A nanobody against a MerR-family transcriptional regulator

The target is a MerR-family transcriptional regulator from Micrococcales, or possibly one domain of it. The site is mostly helical and mixes leucines with small polar and acidic side chains, alongside a loop that carries an exposed glutamate.

Target sequence: MYAISVAAELVGTGQQNLRLYERKGLLEPGCTEGGTRRYSEEDLVTLRRIAELLAQGLNLSGISLVLSLETENTALKNELTHHRARTSTQRRPRADTNADTRGPPQT

Starting nanobody (VHH): QLQLVESGGGLVQAGGSMRLSCAASRNISFYAMGWHRQAPGKQRELVAKIILDHTYYADSVKGRFTISRDNTKNTVYLQMNSLKVEDTAVYYCAALSVSRPEYYWGQGTQVTVSS

This is the structural model for those sequences.
């Protein structure tokens, strides 16, 4: 986990940009109990991806769409692998399992 | 953990309208939000999806259904017009993190369209 100043330095951007990306919904960093932002390795990967897409000329709205599509693709690939590992009757999805990684059906 | 609670379902006559709501337990601006449905004996299917101001609709509902979101209320809506008997299903709110492949599902709300 990294402080905002360290994360900004490692990615090569300003701290103001990290705060902006959070406000725009591109990044959800962790918090300490005192409300101090902490950035994971996954957050650094996301930040570097944002920097790449900015360099390609996308605005933040377009970046959000690309990130969401890439994330959905990964989730569907994970679900496909998990589905192929099952060979027998499968229990129906439970509404109380909020971290269920099964993707929606493609239609 | 993000929790999603659907409401607004019920019984409606064919040709009627209904609005579903999905209340989220936290800020939804980090999530792609969507509605899925599952009719008895059928697979769950994507109905509508919204990412910021970009929307997607299944062909079977285009022009009849509208997805929208209000981030200040952490709520997503599905306005359903010109309802058909074939729209009868349990409707689920879904959220996918923008930056992580984590899905969250509501418990569902029943929509029944009578002829």
């Amino acid at each position: 986990m990294y402080a905002i100043s360290v994360a900004a330095e490692l990615v090569g951007t300003g701290q103001q940009n990290l705060r902006l990306y959070e406000r725009k919904g591109l990044l959800e960093p962790g918090c300490t109990e005192g409300g101090t932002r902490r950035y994971s390795e996954e957050d650094l990967v996301t930040l570097r991806r944002i920097a790449e897409l900015l360099a390609q000329g996308l605005n933040l709205s377009g970046i959000s769409l690309v990130l969401s599509l890439e994330t959905e693709n990964t989730a569907l690939k994970n679900e496909l692998t998990h589905h192929r590992a099952r060979t027998s009757t499968q229990r129906r999805p439970r509404a109380d399992t909020n971290a269920d990684t099964r993707g929606p059906p493609q239609t | 953990q993000l929790q999603l609670v659907e409401s607004g379902g019920g019984l409606v006559q064919a040709g009627g309208s209904m609005r579903l709501s999905c209340a989220a337990s936290r800020n939804i601006s980090f999530y792609a939000m969507g509605w899925h449905r599952q009719a008895p004996g059928k697979q769950r299917e994507l109905v509508a999806k919204i990412i910021l101001d970009h929307t997607y609709y299944a062909d079977s509902v285009k022009g009849r259904f509208t997805i929208s979101r209000d981030n200040t209320k952490n709520t997503v809506y599905l306005q359903m017009n010109s309802l058909k008997v074939e729209d009868t299903a349990v409707y689920y709110c879904a959220a996918l993190s923008v930056s992580r492949p984590e899905y969250y599902w509501g418990q569902g709300t029943q929509v029944t369209v009578s002829s």

Residues are numbered sequentially along each chain, not by an antibody scheme. All structures and outcomes here are computed predictions, and none has been tested experimentally.

At the start, the binder's CDR1 rests Phe30 against target Glu22, Gly25, Leu27 and Glu28. CDR2 lies along the target helix from Ser61 to Glu72, and CDR3 follows it to Ala75 while also reaching target Asp43 and Thr46. Each round mutates the parent, the best design so far, and is compared with it.

1. Binder Tyr31 to Asn, in CDR1, is predicted to be neutral. Either side chain only grazes target Glu28. The pose shifts, bringing binder Ser97 and Tyr104 to Glu28 but parting binder His54 from target Leu65, so gains and losses may cancel. The parent keeps Tyr31.

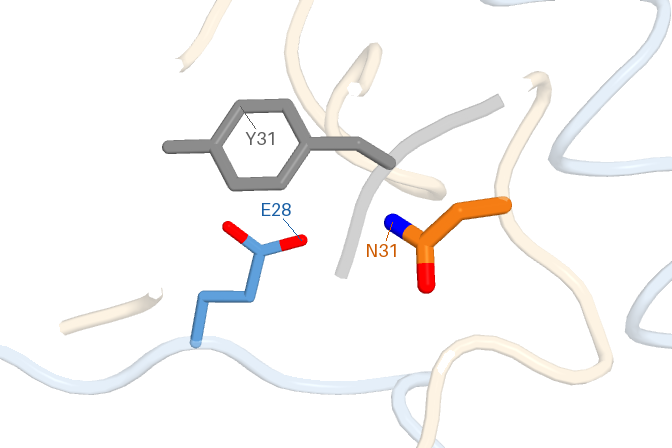
Tyr31 to Asn beside target Glu28, with the old side chain gray, the new one orange and target residues blue. Each close-up shows one of several predicted models, with close polar atoms joined by dashes; the text counts only contacts that most of the models share.

2. Binder Ile51 to Phe, in CDR2, ranks lower. The isoleucine sits against target Leu65 and Ser68, whereas the variant cannot be placed reliably. A rigid aromatic ring may fit poorly against this helix, and the mutation is dropped.

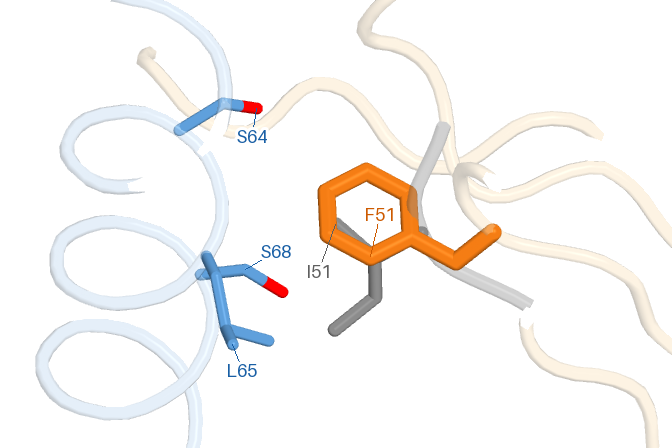
Ile51 to Phe, with target Ser64, Leu65 and Ser68.

3. In the binder's CDR3, Ser97 to Asn ranks higher. Serine only brushes target Thr71, while asparagine donates a hydrogen bond to target Glu28. The longer amide plausibly reaches the carboxylate more easily. Asn97 is carried forward.

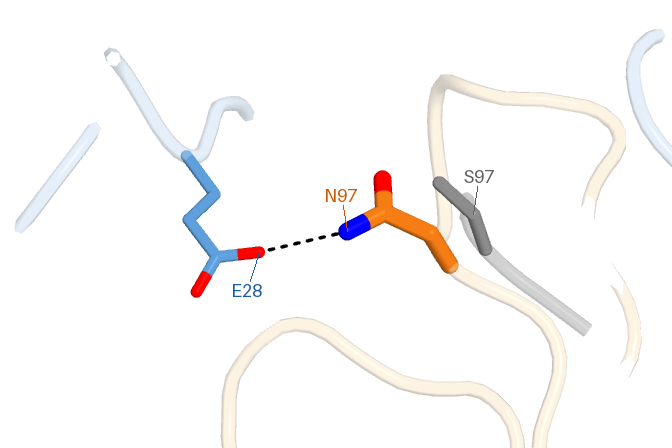
Ser97 to Asn, with target Glu28.

4. Binder Ile51 to Arg is predicted to be beneficial. Where isoleucine offers only packing, arginine hydrogen-bonds to the side chain and backbone of target Ser68, lies against Leu69 and forms a salt bridge with Glu72. This suggests that the helix rewards a polar partner here. The pose also shifts, moving binder Phe30 from the target loop to Ser61 and Ser64. Arg51 joins the parent.

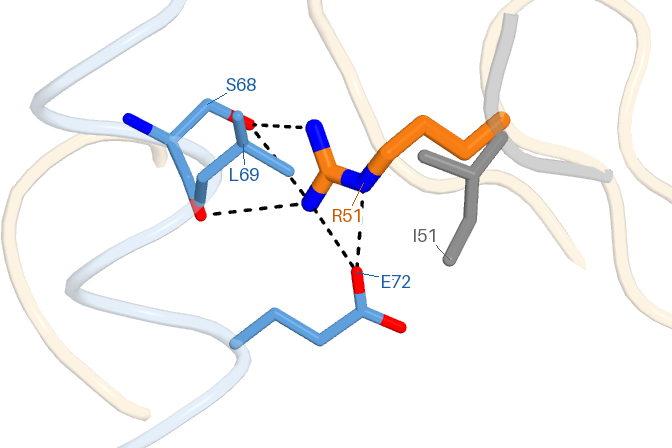
Ile51 to Arg, with target Ser68, Leu69 and Glu72 and the old binder overlaid on the new pose.

5. With binder Tyr31 to Arg, the design ranks far lower. Arginine replaces glancing contact at target Gly25 and Ser68 with a salt bridge to Glu28. However, the binder shifts, and its Arg51 loses the bond to target Ser68's backbone while its Val98 leaves target Leu67. These losses may outweigh the new charge pair. Tyr31 stays.

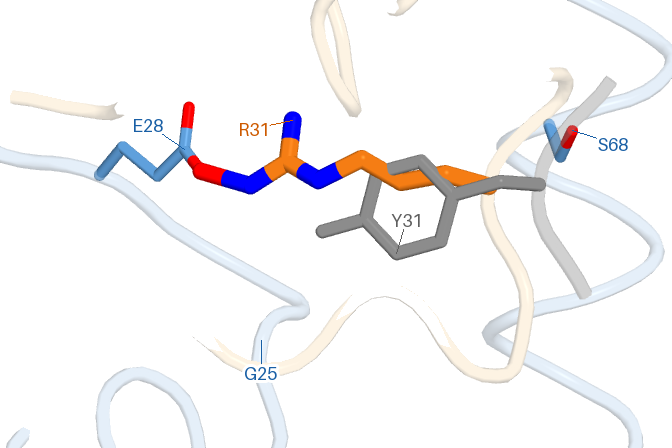
Tyr31 to Arg, with target Gly25, Glu28 and Ser68.

6. Binder Pro101 to Thr, in CDR3, is predicted to be strongly deleterious. Proline nestles against target Thr71, Thr74 and Ala75. The variant has no dependable pose to show why threonine fares poorly in this parent, and it is set aside.

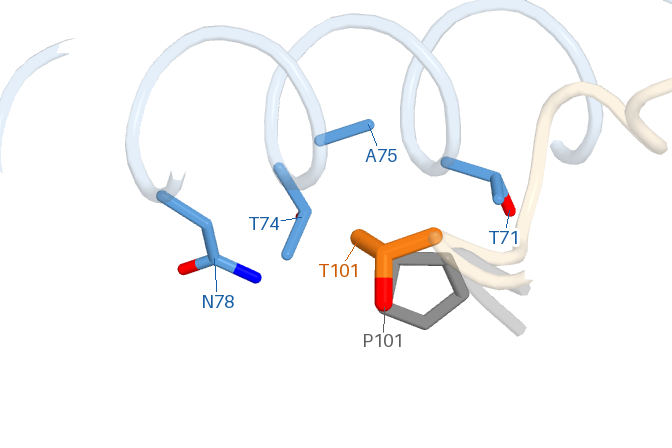
Pro101 to Thr overlaid on the parent's pose, with target Thr71, Thr74, Ala75 and Asn78.

7. Binder Arg100 to Tyr, also in CDR3, ranks far lower. Arginine forms salt bridges with target Glu42 and Asp43, which a neutral ring cannot replace. That loss is a likely cause, although the variant's placement is uncertain. Arg100 is retained.

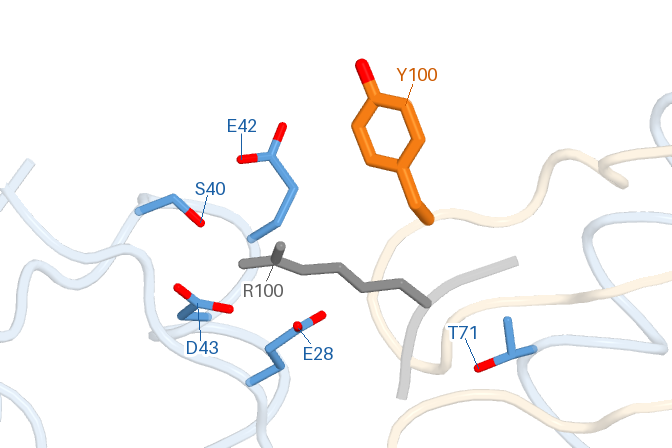
Arg100 to Tyr, with target Glu28, Ser40, Glu42, Asp43 and Thr71.

8. Changing binder Lys49 to Phe, in CDR2, lowers the ranking sharply. Lysine only skims target Glu72 and Leu76 in this parent, and the variant finds no convincing pose, so direct contacts explain little. A positive charge near Glu72 may still matter. The parent is unchanged.

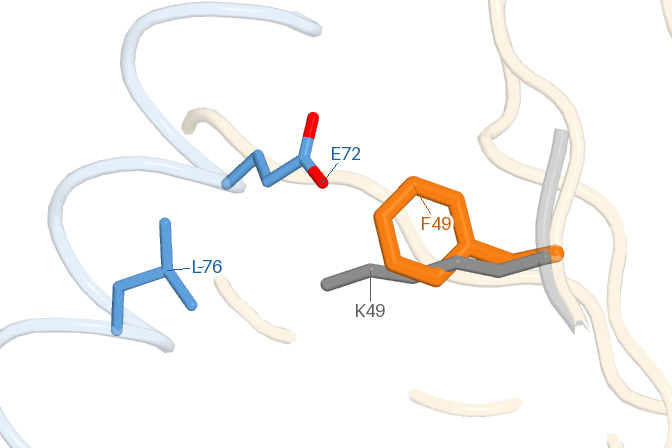
Lys49 to Phe overlaid on the parent's pose, with target Glu72 and Leu76.

9. Binder Ala32 to Tyr, in CDR1, is predicted to be highly deleterious. Alanine lies just within reach of target Ser68 and Glu72, and there may be no room for a large ring, though no reliable pose confirms this. Ala32 stays.

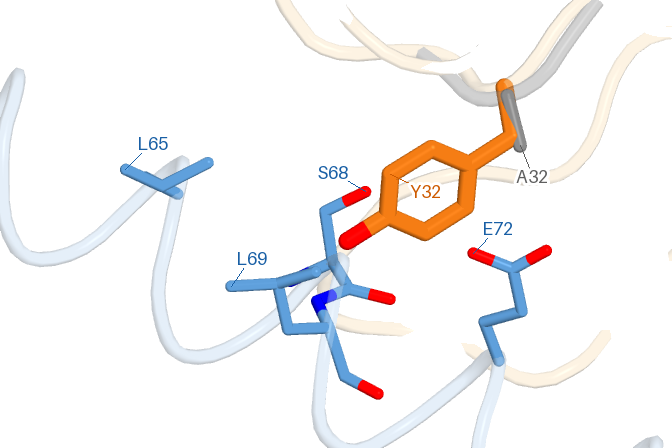
Ala32 to Tyr overlaid on the parent's pose, with target Leu65, Ser68, Leu69 and Glu72.

10. Binder Tyr104 to Val, at the end of CDR3, ranks far below the parent. Tyrosine leans on target Glu28 and hydrogen-bonds to it. Valine lacks both the reach and the hydroxyl, which may be why the variant cannot be positioned with confidence. Tyr104 is kept.

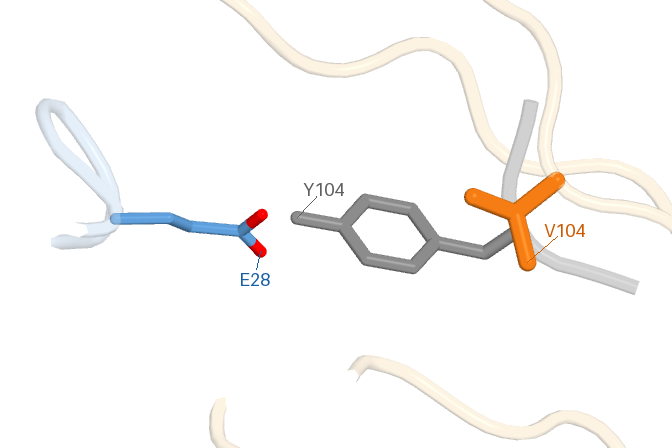
Tyr104 to Val, with target Glu28.

11. Together, binder Tyr31 to Arg and Pro101 to Thr rank higher. Arg31 forms a salt bridge with target Glu28, and Thr101 keeps proline's contact with target Thr71 and Ala75 but not Thr74. In the shifted pose, binder Arg26 pairs with target Glu22, despite nearing target Arg37, and binder Asn27 bonds to the backbone of target Arg23. Binder Phe30 and Arg51 lose hydrogen bonds to target Ser68. Each mutation alone ranks far lower in the same parent, so the gain belongs to the pair, perhaps through the new seating of CDR1. Both are carried forward.

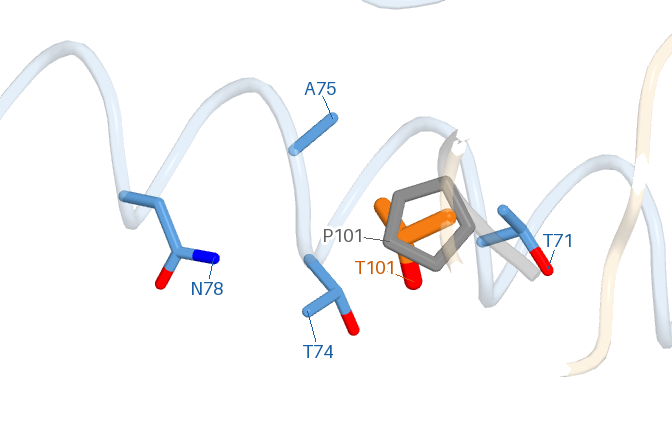
Pro101 to Thr, with target Thr71, Thr74, Ala75 and Asn78.

12. Pairing binder Asn97 to Arg with Thr101 to Met is predicted to be strongly deleterious. In the parent, Asn97 now only grazes target Thr71, while Thr101 rests on Thr71 and Ala75. Longer side chains may crowd CDR3 against the helix, but the pose is unresolved and neither mutation can be singled out. Both are dropped.

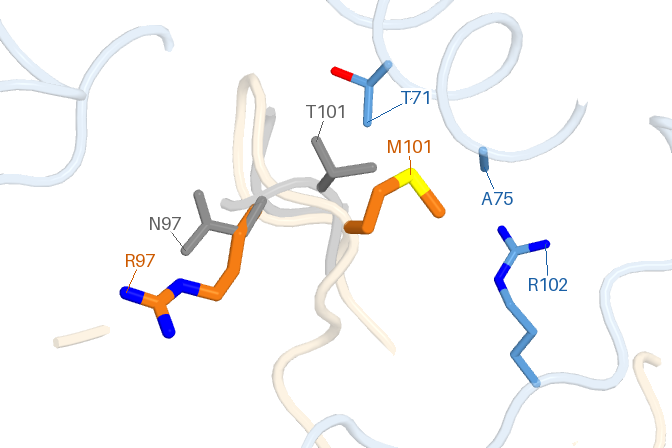
Asn97 to Arg and Thr101 to Met, with target Thr71, Ala75 and Arg102.

13. Binder Arg51 to Gln ranks higher. It gives up contact with target Leu69 and the salt bridge to Glu72, and instead lies against Leu65 and hydrogen-bonds to Ser68 and the Ser64 backbone. The backbone of binder Phe30 also gains a bond to target Ser64, while binder Asn27 loses its bond to target Arg23. In this pose, the shorter amide seems better matched to the helix's serines. Gln51 enters the parent.

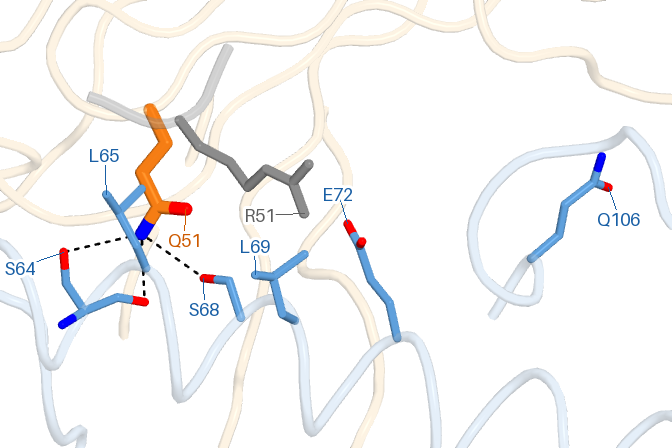
Arg51 to Gln, with target Ser64, Leu65, Ser68, Leu69 and Glu72.

14. Binder Glu102 to Tyr, in CDR3, is predicted to be deleterious. Glutamate has no consistent target partner, and tyrosine merely brushes target Asp100 and Arg102. Binder Val98 loses its packing against target Thr71, as does binder Ser99 against target Glu42, suggesting an indirect disturbance of CDR3. The binder keeps Glu102.

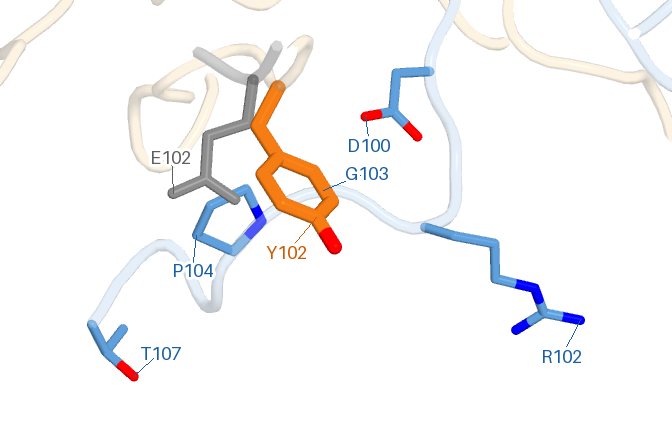
Glu102 to Tyr, with target Asp100, Arg102, Gly103, Pro104 and Thr107.

15. The combination of binder Arg31 to Asn and, in CDR3, Val98 to Tyr ranks lower. Asn31 keeps the bond to target Gly25's backbone but lacks the Glu28 salt bridge. Tyr98 spreads over target Leu26, Leu67 and Ser68, giving up valine's packing and backbone hydrogen bond at Thr71. Either loss could be responsible, and neither mutation is kept.

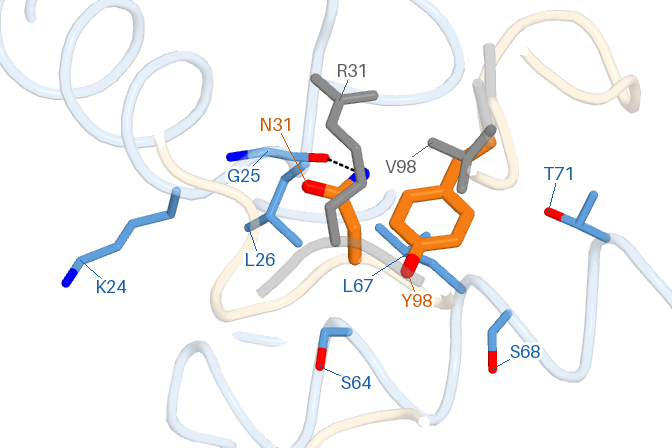
Arg31 to Asn and Val98 to Tyr, with target Gly25, Leu26, Leu67, Ser68 and Thr71.

16. Binder Phe30 to Arg in CDR1, with Leu52 to Val in CDR2, ranks far lower. The parent's Phe30 sits among target Lys24, Leu26, Leu60, Ser61 and Ser64, and its Leu52 covers target Ser61 and Leu65. The variant has no trustworthy pose. Placing a charge among leucines or shortening the neighboring packing group could each be costly, and this round does not separate them. The parent stands.

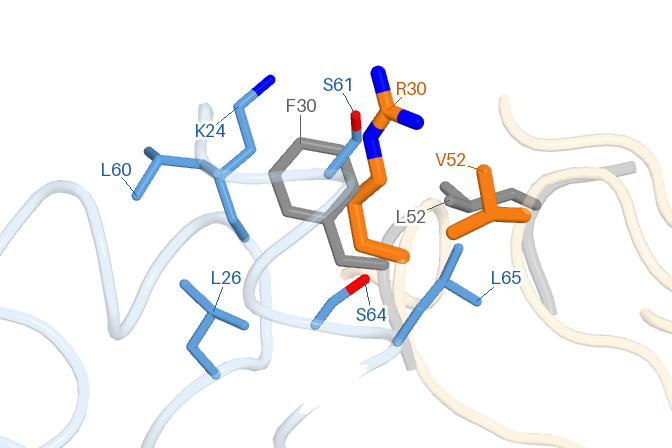
Phe30 to Arg and Leu52 to Val overlaid on the parent's pose, with target Lys24, Leu26, Leu60, Ser61, Ser64 and Leu65.

The best design comes from round 13. It differs from the start by Tyr31 to Arg, Ile51 to Gln, Ser97 to Asn and Pro101 to Thr, ranks far higher, and has a confidently predicted interface.

Final sequence: QLQLVESGGGLVQAGGSMRLSCAASRNISFRAMGWHRQAPGKQRELVAKIQLDHTYYADSVKGRFTISRDNTKNTVYLQMNSLKVEDTAVYYCAALNVSRTEYYWGQGTQVTVSS

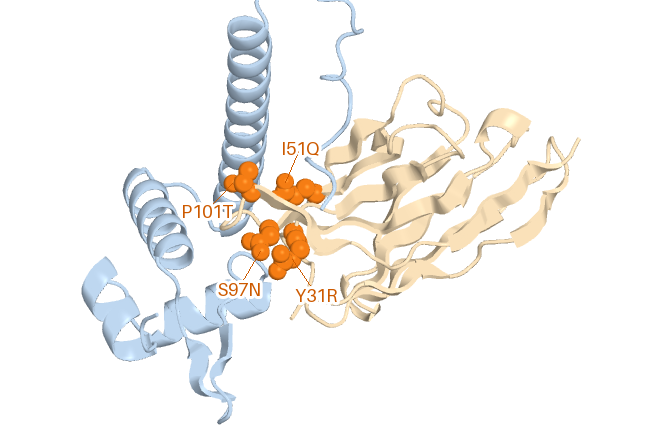
The final complex, with the target pale blue, the binder pale orange and side chains that differ from the start as orange spheres.

Against this target, the predictions favor nonpolar packing interspersed with polar partners for the helix. Binder Phe30 supplies a ring beside target Leu26 and Leu60, while binder Leu52 and Val98 supply aliphatic groups for target Leu65, Leu67 and Thr71. Binder position 51 does best with a hydrogen-bonding side chain, especially glutamine in the final pose. Positive charge suits the acidic residues, with binder Lys49 facing target Glu72 and binder Arg26 and Arg31 facing target Glu28, although Arg31 is favored only alongside Thr101.

The predictions also favor keeping binder Arg100 and Tyr104, whose replacement is costly in an earlier parent, even though neither is among the final contacts. They disfavor new aromatic bulk at binder positions 32, 49, 51 and 102, and adding a salt bridge at the expense of contact with the helix.